The target is a DUF559 domain-containing protein.

Target sequence: MKRRPQIHDLKHLEPFRKQLRKNLTPAEAYLWTYLQTGKLNGLKFRRQHSIKNYIVDFYCAKHKLVIELDGNRHNEPVQKEKDNNRDSDVAALGISILRYENEYVFEKSPHILNVIKKHCGID

Starting minibinder: QEMTEEEIIEEMKESLKILKEMLEKKKKRYEKKGKKEEFKKMAKKELKDMKYVFRDFKEYQETNKEIKEAYKEIEELINQ

Modelled complex:
């Protein structure tokens, strides 16, 4: 007989709650449960990392990879233009940016993790 | 190790309590800057996203009185 579904995932809710208290959005906290402590094939990510004058959601220094989630950004129209300038500045440093809508994080996390692994040459 | 239904509900309640507390702090900052409507948009998205985090427990979200009340409290905070 199979176990009840998803109970192991709930044992990790304390790390999720910890990240919410550190002012991560639910989507950021959710994705971090898969990235933390090298869980994705040993890849080391940092949360809320500074690059120039920007703070990016997740950064893997070894592979110069930024992951950005849209759901906690400013809602002002001017902020969208600032986001484009930010992405250009980051890309000029040789850093790749993967950007996802929050809904996609929840629905397609295995795909996101596979894209990350491909970017980092892990297959 | 399996969690009981009671333990699952308690974990969901605690997560929602934390979200409400963090949104209360953000609300104060947004309102101080005159950005109440921007707060509402951001907060509605965070609440929607929290429902996605717990999507495997949709039955509890729809039927458990304490979970429904926790969501209602956040909705009221957002719309004040």

All structures and binding changes here are computed predictions, not measurements.

## Design 1: I18H/D49E

Problem: With the starting binder as the reference, what would you expect I18H/D49E to do to binding?

Solution: Probably weaken it greatly. In the reference, binder I18 on helix 1 rests against target R17, L20 and R21, while binder D49 on helix 2 hydrogen-bonds to target N102. The variant cannot be placed reliably. Histidine may be too polar, or glutamate too long for the hydrogen bond, but their effects cannot be separated. Neither edit is kept.

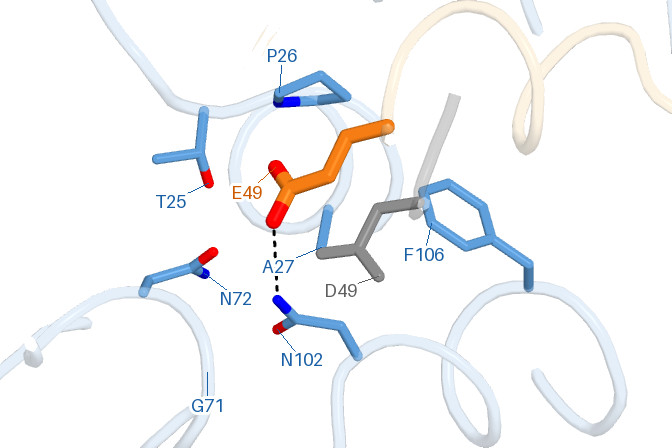
D49E near target P26, N102 and F106, with the old side chain gray, the new one orange and target residues blue. Each close-up shows one of several predicted models, with close polar atoms joined by dashes; some don't hold up in repeat predictions, and the text doesn't count them.

## Design 2: K35L/E38S

Problem: Would K35L/E38S disrupt binding to the target?

Solution: No, predicted binding looks undisturbed. Binder position 35 sits in a loop and makes no lasting contact as lysine or leucine. On helix 2, E38S removes a negative charge near target E76, but the serine finds no partner. Any repulsion there seems to matter little, and the reference stays.

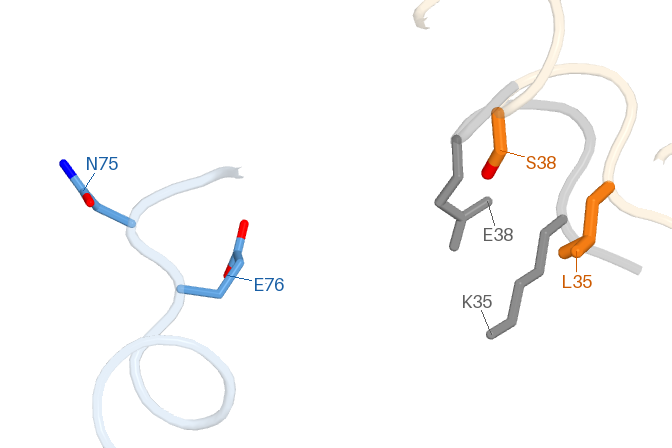
E38S and K35L, shown with target N75 and E76.

## Design 3: I8M/K45A

Problem: Is the interaction likely to be reinforced by I8M/K45A?

Solution: No, it is predicted to stay much as it is. I8M, on helix 1, gives up contact with target L10. K45A, on helix 2, trades packing against target G71 and N102 for a graze of N72. Binder M3 meanwhile reaches target K11. The lost contacts appear dispensable or compensated, and neither edit is kept.

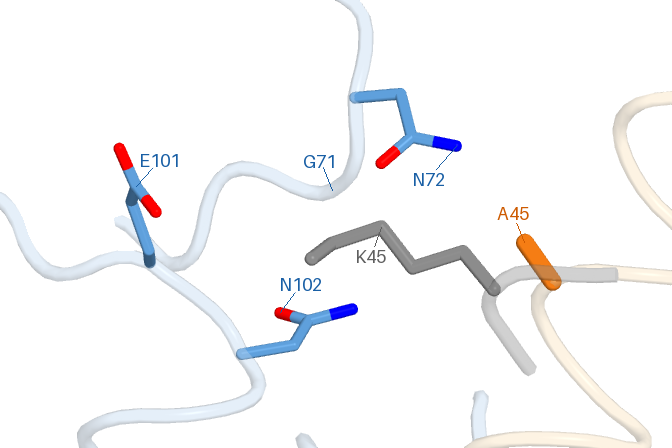
K45A beside target G71, N72, E101 and N102.

## Design 4: D49A/Y52A

Problem: Is the D49A/Y52A variant a stronger binder than the reference?

Solution: No, it is predicted to be far weaker, and is dropped. On helix 2, binder D49 hydrogen-bonds to target N102 and touches F106, while binder Y52 lies against target F106 and E107. Alanines offer neither that hydrogen bond nor much packing surface, which may explain why no dependable pose emerges.

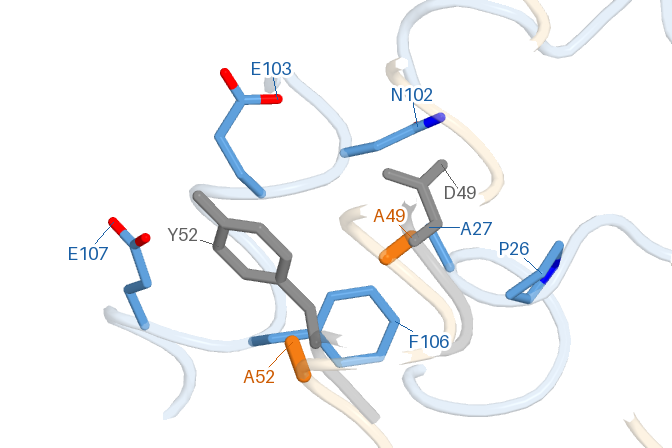
D49A and Y52A with target N102, E103, F106 and E107.

## Design 5: K41S/Y52W

Problem: What, if anything, should K41S/Y52W do to binding strength?

Solution: Probably nothing, according to the prediction, so the reference stands. Binder position 41 on helix 2 has no stable partner before or after. Tryptophan at 52 covers target F106 and E107 as tyrosine does, suggesting that a larger ring fits but adds little.

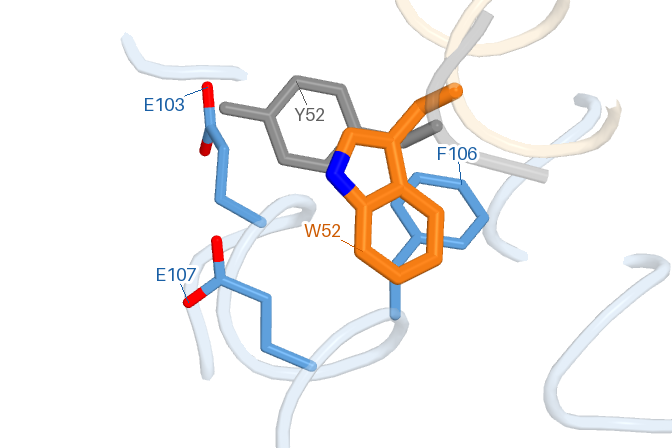
Y52W beside target E103, F106 and E107.

## Design 6: S15Y/E46W

Problem: Would S15Y/E46W disrupt binding?

Solution: Yes, predicted binding suffers, and the edits are discarded. In the reference, binder S15 on helix 1 meets target R17, and binder E46 on helix 2 meets target T25 and P26. Large rings could crowd either site, though the variant's placement is too uncertain to show this.

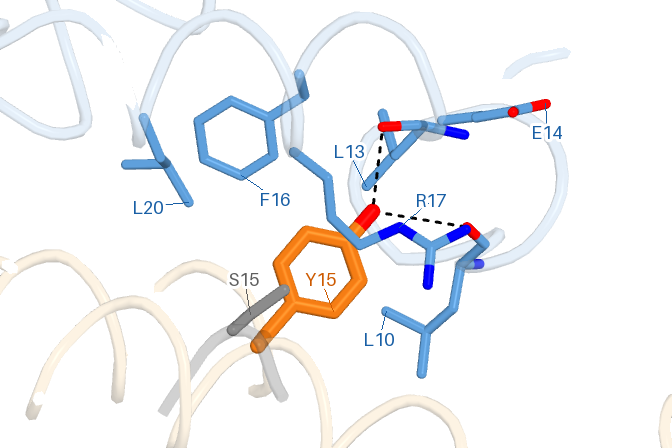
S15Y among target L13, F16, R17 and L20.

## Design 7: V53A

Problem: Is V53A likely to reinforce the interaction?

Solution: Yes, the modelled interaction is reinforced. Alanine on helix 2 keeps valine's contacts with target F16 and F106. Binder I8, E11 and F54 gain packing against target L13, R17 and F16 respectively, although salt bridges to target R21 and E103 disappear. The smaller side chain may let the helices settle closer to the target. This design becomes the reference.

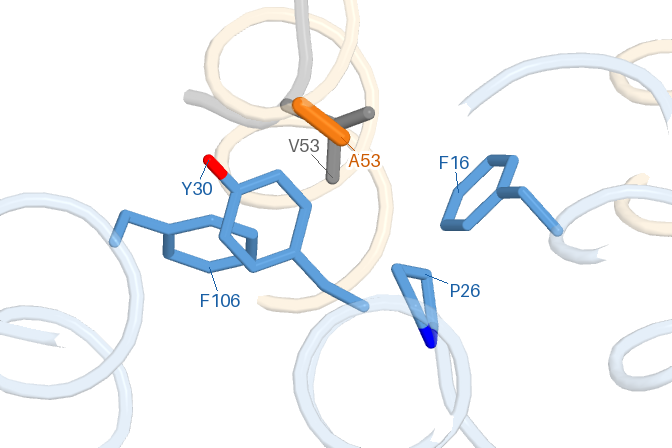
V53A with target F16, P26, Y30 and F106.

## Design 8: F57M

Problem: Does the F57M variant bind more strongly than the reference?

Solution: No, its predicted binding is weaker. Binder F57, at the end of helix 2, leans on target L13, whereas methionine meets target I7 and the pose shifts. Binder I8 and E11 lose their packing on target L13 and R17. In this setting the ring may help hold the binder in place, and it is retained.

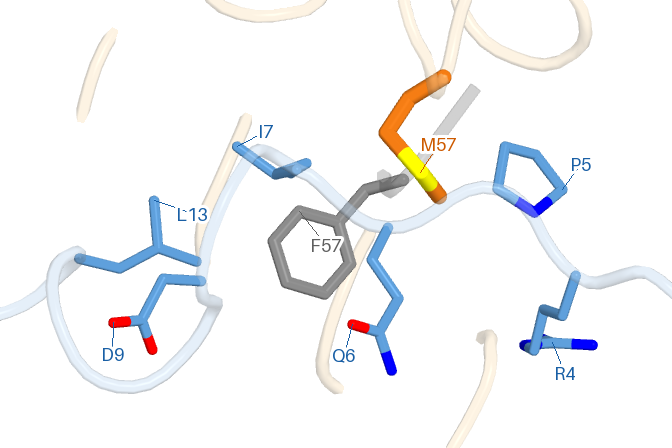
F57M near target P5, I7, D9 and L13.

## Design 9: Q1D/E2D

Problem: How would you expect Q1D/E2D to affect binding?

Solution: It is expected to weaken it, so the reference stays. In the binder's opening loop, Q1 only brushes target L10, and binder E2 has no regular partner. Neither aspartate engages the target. Farther along, binder I8 and E11 lose packing while helix 2 gains some, but the local contacts do not explain the decline.

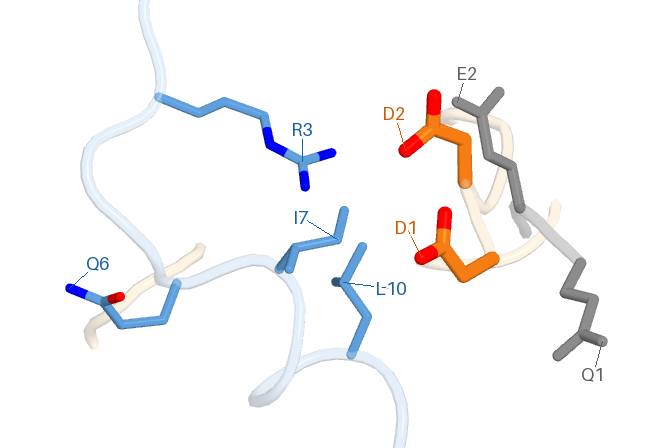
Q1D and E2D with target R3, Q6, I7 and L10.

## Design 10: M50I/Y52L

Problem: Would M50I/Y52L disrupt binding to the target?

Solution: No, it enhances predicted binding. On helix 2, position 50 keeps target F16 and exchanges L20 for P26, while position 52 keeps target F106 and releases E107. Binder S15 reaches target F16, and binder K48 regains its salt bridge to target E103. Compact aliphatic side chains may suit this nonpolar surface, though neither edit can be credited alone. Both join V53A in the reference.

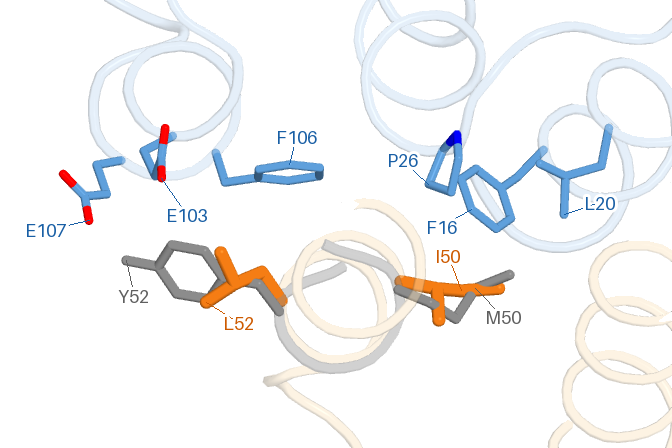
M50I and Y52L with target F16, L20, P26, F106 and E107.

## Design 11: I8F

Problem: Is the interaction likely to be reinforced by I8F?

Solution: No, it is predicted to be undermined. Phenylalanine on helix 1 keeps isoleucine's contact with target L13 and adds L10. However, binder M3 leaves target L13, and binder E11 loses packing against target E14 and R17. The ring may gain its contact at its neighbours' expense, and it is not kept.

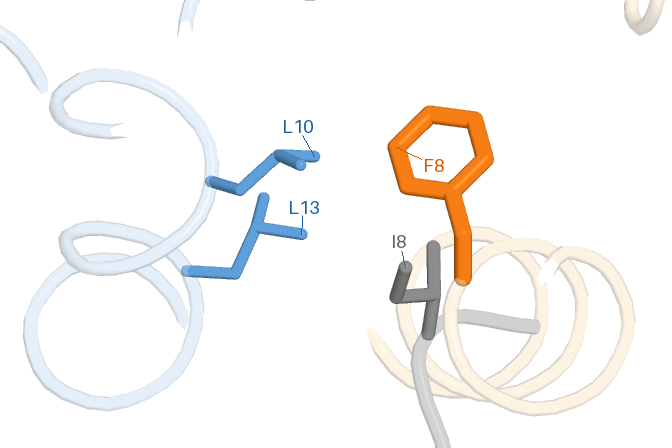
I8F beside target L10 and L13.

## Design 12: D56A/F57M

Problem: Is the D56A/F57M variant a stronger binder than the reference?

Solution: Yes, it is predicted to be stronger, and becomes the reference. Binder D56 on helix 2 sits near the like charge of target D9, whereas alanine rests on target Y30. At 57, contact with target L13 widens to H12, L13, F16 and Y30. Since F57M alone fares worse in design 8, removing the repulsion may let methionine settle here, although M50I/Y52L has also changed its surroundings.

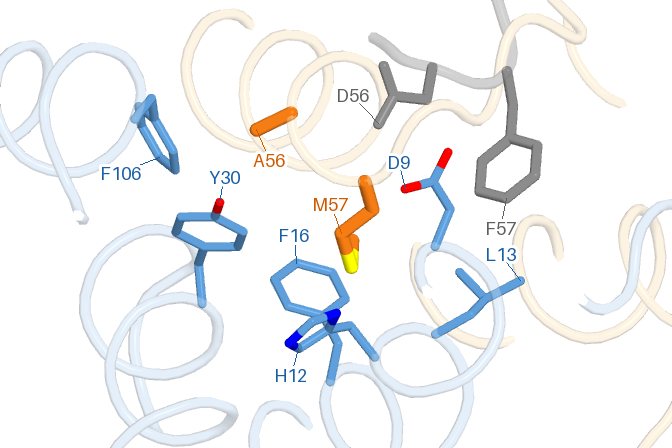
D56A and F57M with target D9, H12, L13, F16 and Y30, the old binder overlaid on the new pose.

## Design 13: L52I

Problem: What would you expect L52I to do to binding strength, if anything?

Solution: Weaken it sharply, the prediction says, so leucine stays. Either side chain on helix 2 touches target F106. With isoleucine, though, binder K45 loses a salt bridge to target E103, and binder I8 and E11 lose target L13 and E14 respectively. Branching next to the backbone may alter how the helix sits, with effects across the interface.

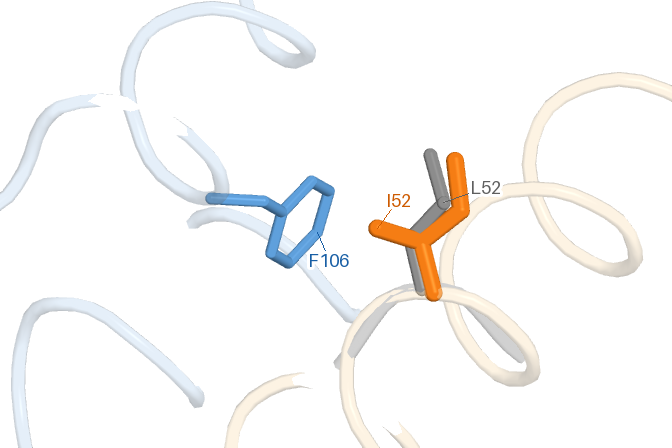
L52I beside target F106.

## Design 14: Q1L

Problem: Would Q1L disrupt binding?

Solution: Yes, modelled binding weakens, and the edit is dropped. Neither glutamine nor leucine at the binder's tip holds on to the target. Binder I8 and M57 pick up target P5, and binder K45 loses its salt bridge to target E103, but no direct contact accounts for these changes.

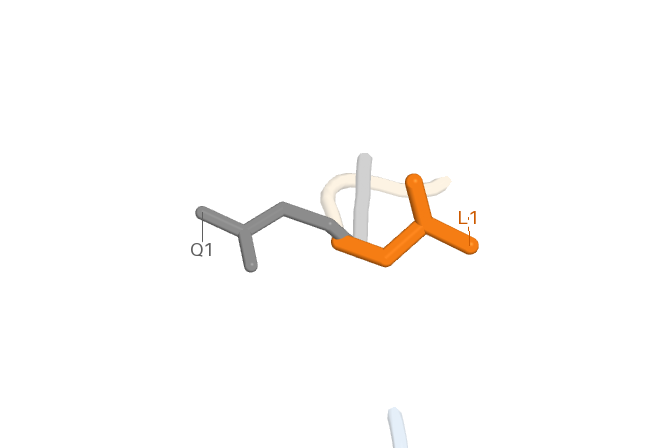
Q1L with the old binder overlaid on the new pose and no target residue close enough to draw.

## Design 15: E11Q/A56V

Problem: Is E11Q/A56V likely to reinforce the interaction?

Solution: No, the computed interaction is undermined. On helix 1, E11Q turns a salt bridge with target R17 into a hydrogen bond and gives up packing on target E14 and R17. On helix 2, A56V leaves target Y30 and only skims P5. The lost charge, the added bulk or both could be responsible. The reference is unchanged.

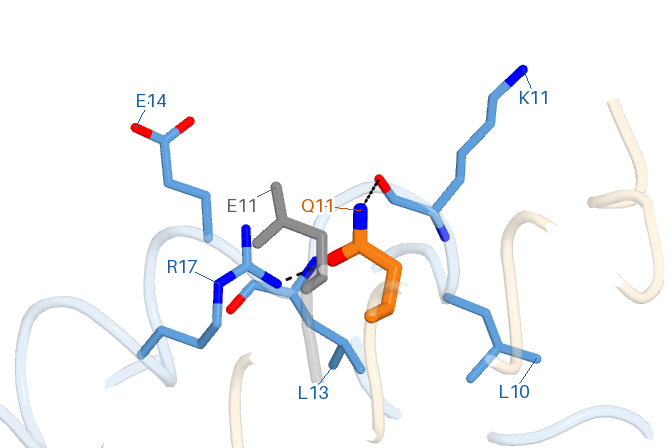
E11Q near target L13, E14 and R17.

## Design 16: I8L/S15I

Problem: Does the I8L/S15I variant bind more strongly than the reference?

Solution: No, predicted binding is far weaker, and neither helix 1 edit is kept. Leucine at 8 holds target L10 but loses L13. Binder S15 lightly touches target F16, R17 and L20, whereas isoleucine presses against L13, F16 and R17. That extra contact might reflect crowding, but the loss at position 8 could matter as much.

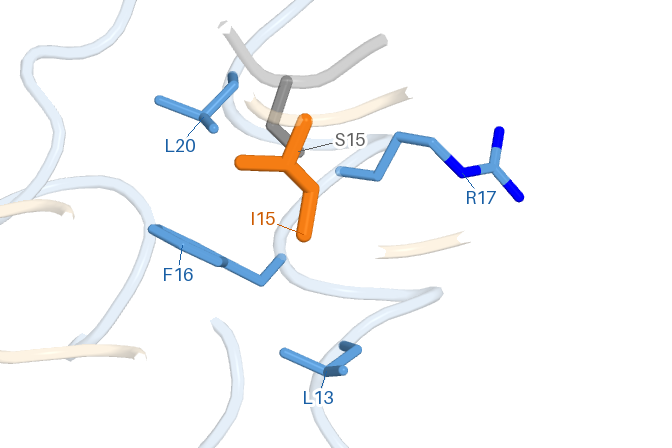
S15I among target L13, F16, R17 and L20.

## Design 17: I18T/M57R

Problem: What effect on binding would you expect from I18T/M57R?

Solution: A large loss is predicted, so the reference stands. Threonine on helix 1 hydrogen-bonds to target R21 but lacks isoleucine's packing on R17. Arginine on helix 2 abandons methionine's place among target H12, L13, F16 and Y30 for L10. Both edits put polar groups where nonpolar packing seems to be preferred.

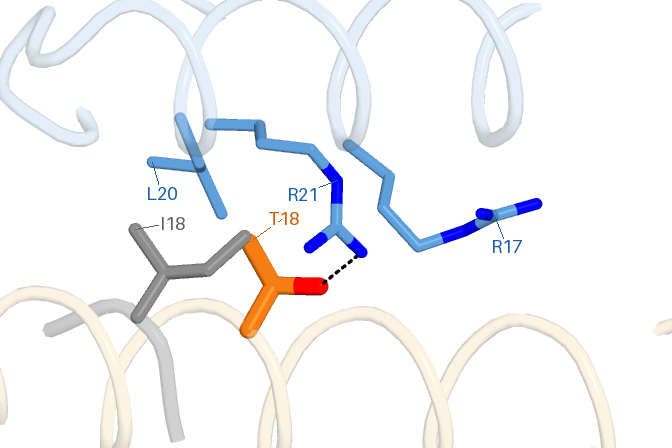
I18T beside target R17, L20 and R21.

## Design 18: I50Y/E59F

Problem: Would I50Y/E59F disrupt binding to the target?

Solution: Yes, predicted binding declines, and the edits are set aside. Tyrosine at 50 still meets target F16 and P26, while E59F, in the loop after helix 2, loses target L13. Binder I8 and E11 also slip off target L13. The bulky tyrosine may push helix 1 away, though its effect is not isolated.

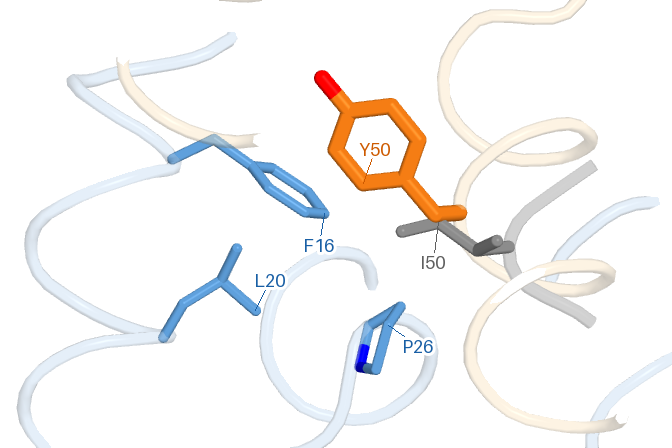
I50Y with target F16, L20 and P26.

## Design 19: Q1F/L52I

Problem: Is the interaction likely to be reinforced by Q1F/L52I?

Solution: No, it is predicted to be badly undermined, and the reference stays. Binder position 1 remains without a partner, and position 52 still touches target F106, but helix 1 loses packing on target L13, E14 and R17. L52I alone causes a large drop in design 13, so it may be enough to explain this one.

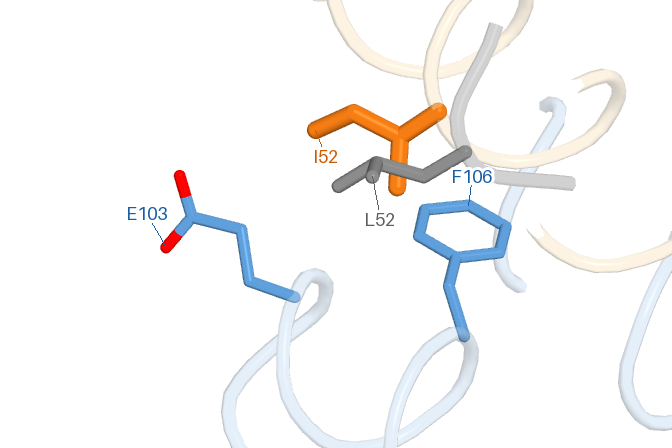
L52I near target E103 and F106.

## What the target wants

The best binder is design 12, which carries M50I/Y52L/V53A/D56A/F57M and is predicted to bind far better than the start, with a confidently modelled interface.

Final sequence: QEMTEEEIIEEMKESLKILKEMLEKKKKRYEKKGKKEEFKKMAKKELKDIKLAFRAMKEYQETNKEIKEAYKEIEELINQ

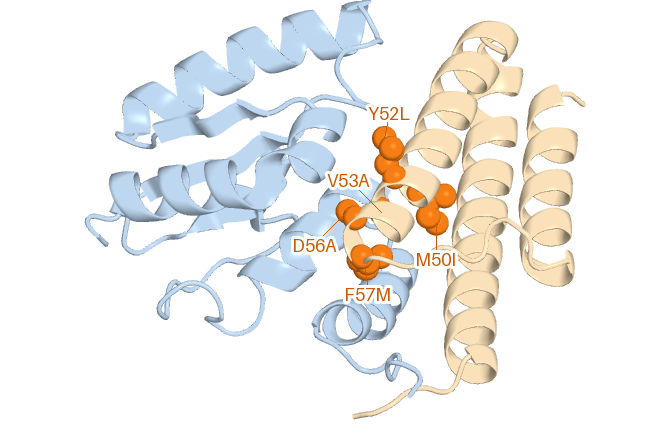
The final complex, with the target pale blue, the binder pale orange and side chains that differ from the start as orange spheres.

The predictions favor a compact, nonpolar face on binder helix 2. Isoleucine at 50 meets target F16 and P26, leucine at 52 meets target F106, and alanine at 53 fits against both phenylalanines. Alanine at 56 rests on target Y30, and in its company methionine at 57 spans target H12, L13, F16 and Y30. On helix 1, they favor isoleucine at 8 against target L10 and L13, and at 18 against target R17, L20 and R21.

Two polar anchors look worth keeping, although they are changed only in paired edits: binder E11 for its salt bridge to target R17, and binder D49 for its hydrogen bond to target N102.

The predictions disfavor isoleucine at binder position 52 and phenylalanine at 8. Less certainly, they disfavor larger residues at 15, bulky rings at 46 or 50, valine at 56, and polar residues at 18 or 57. Positions 35, 38 and 41 appear tolerant, while glutamine is favored at position 1 for reasons the contacts do not reveal.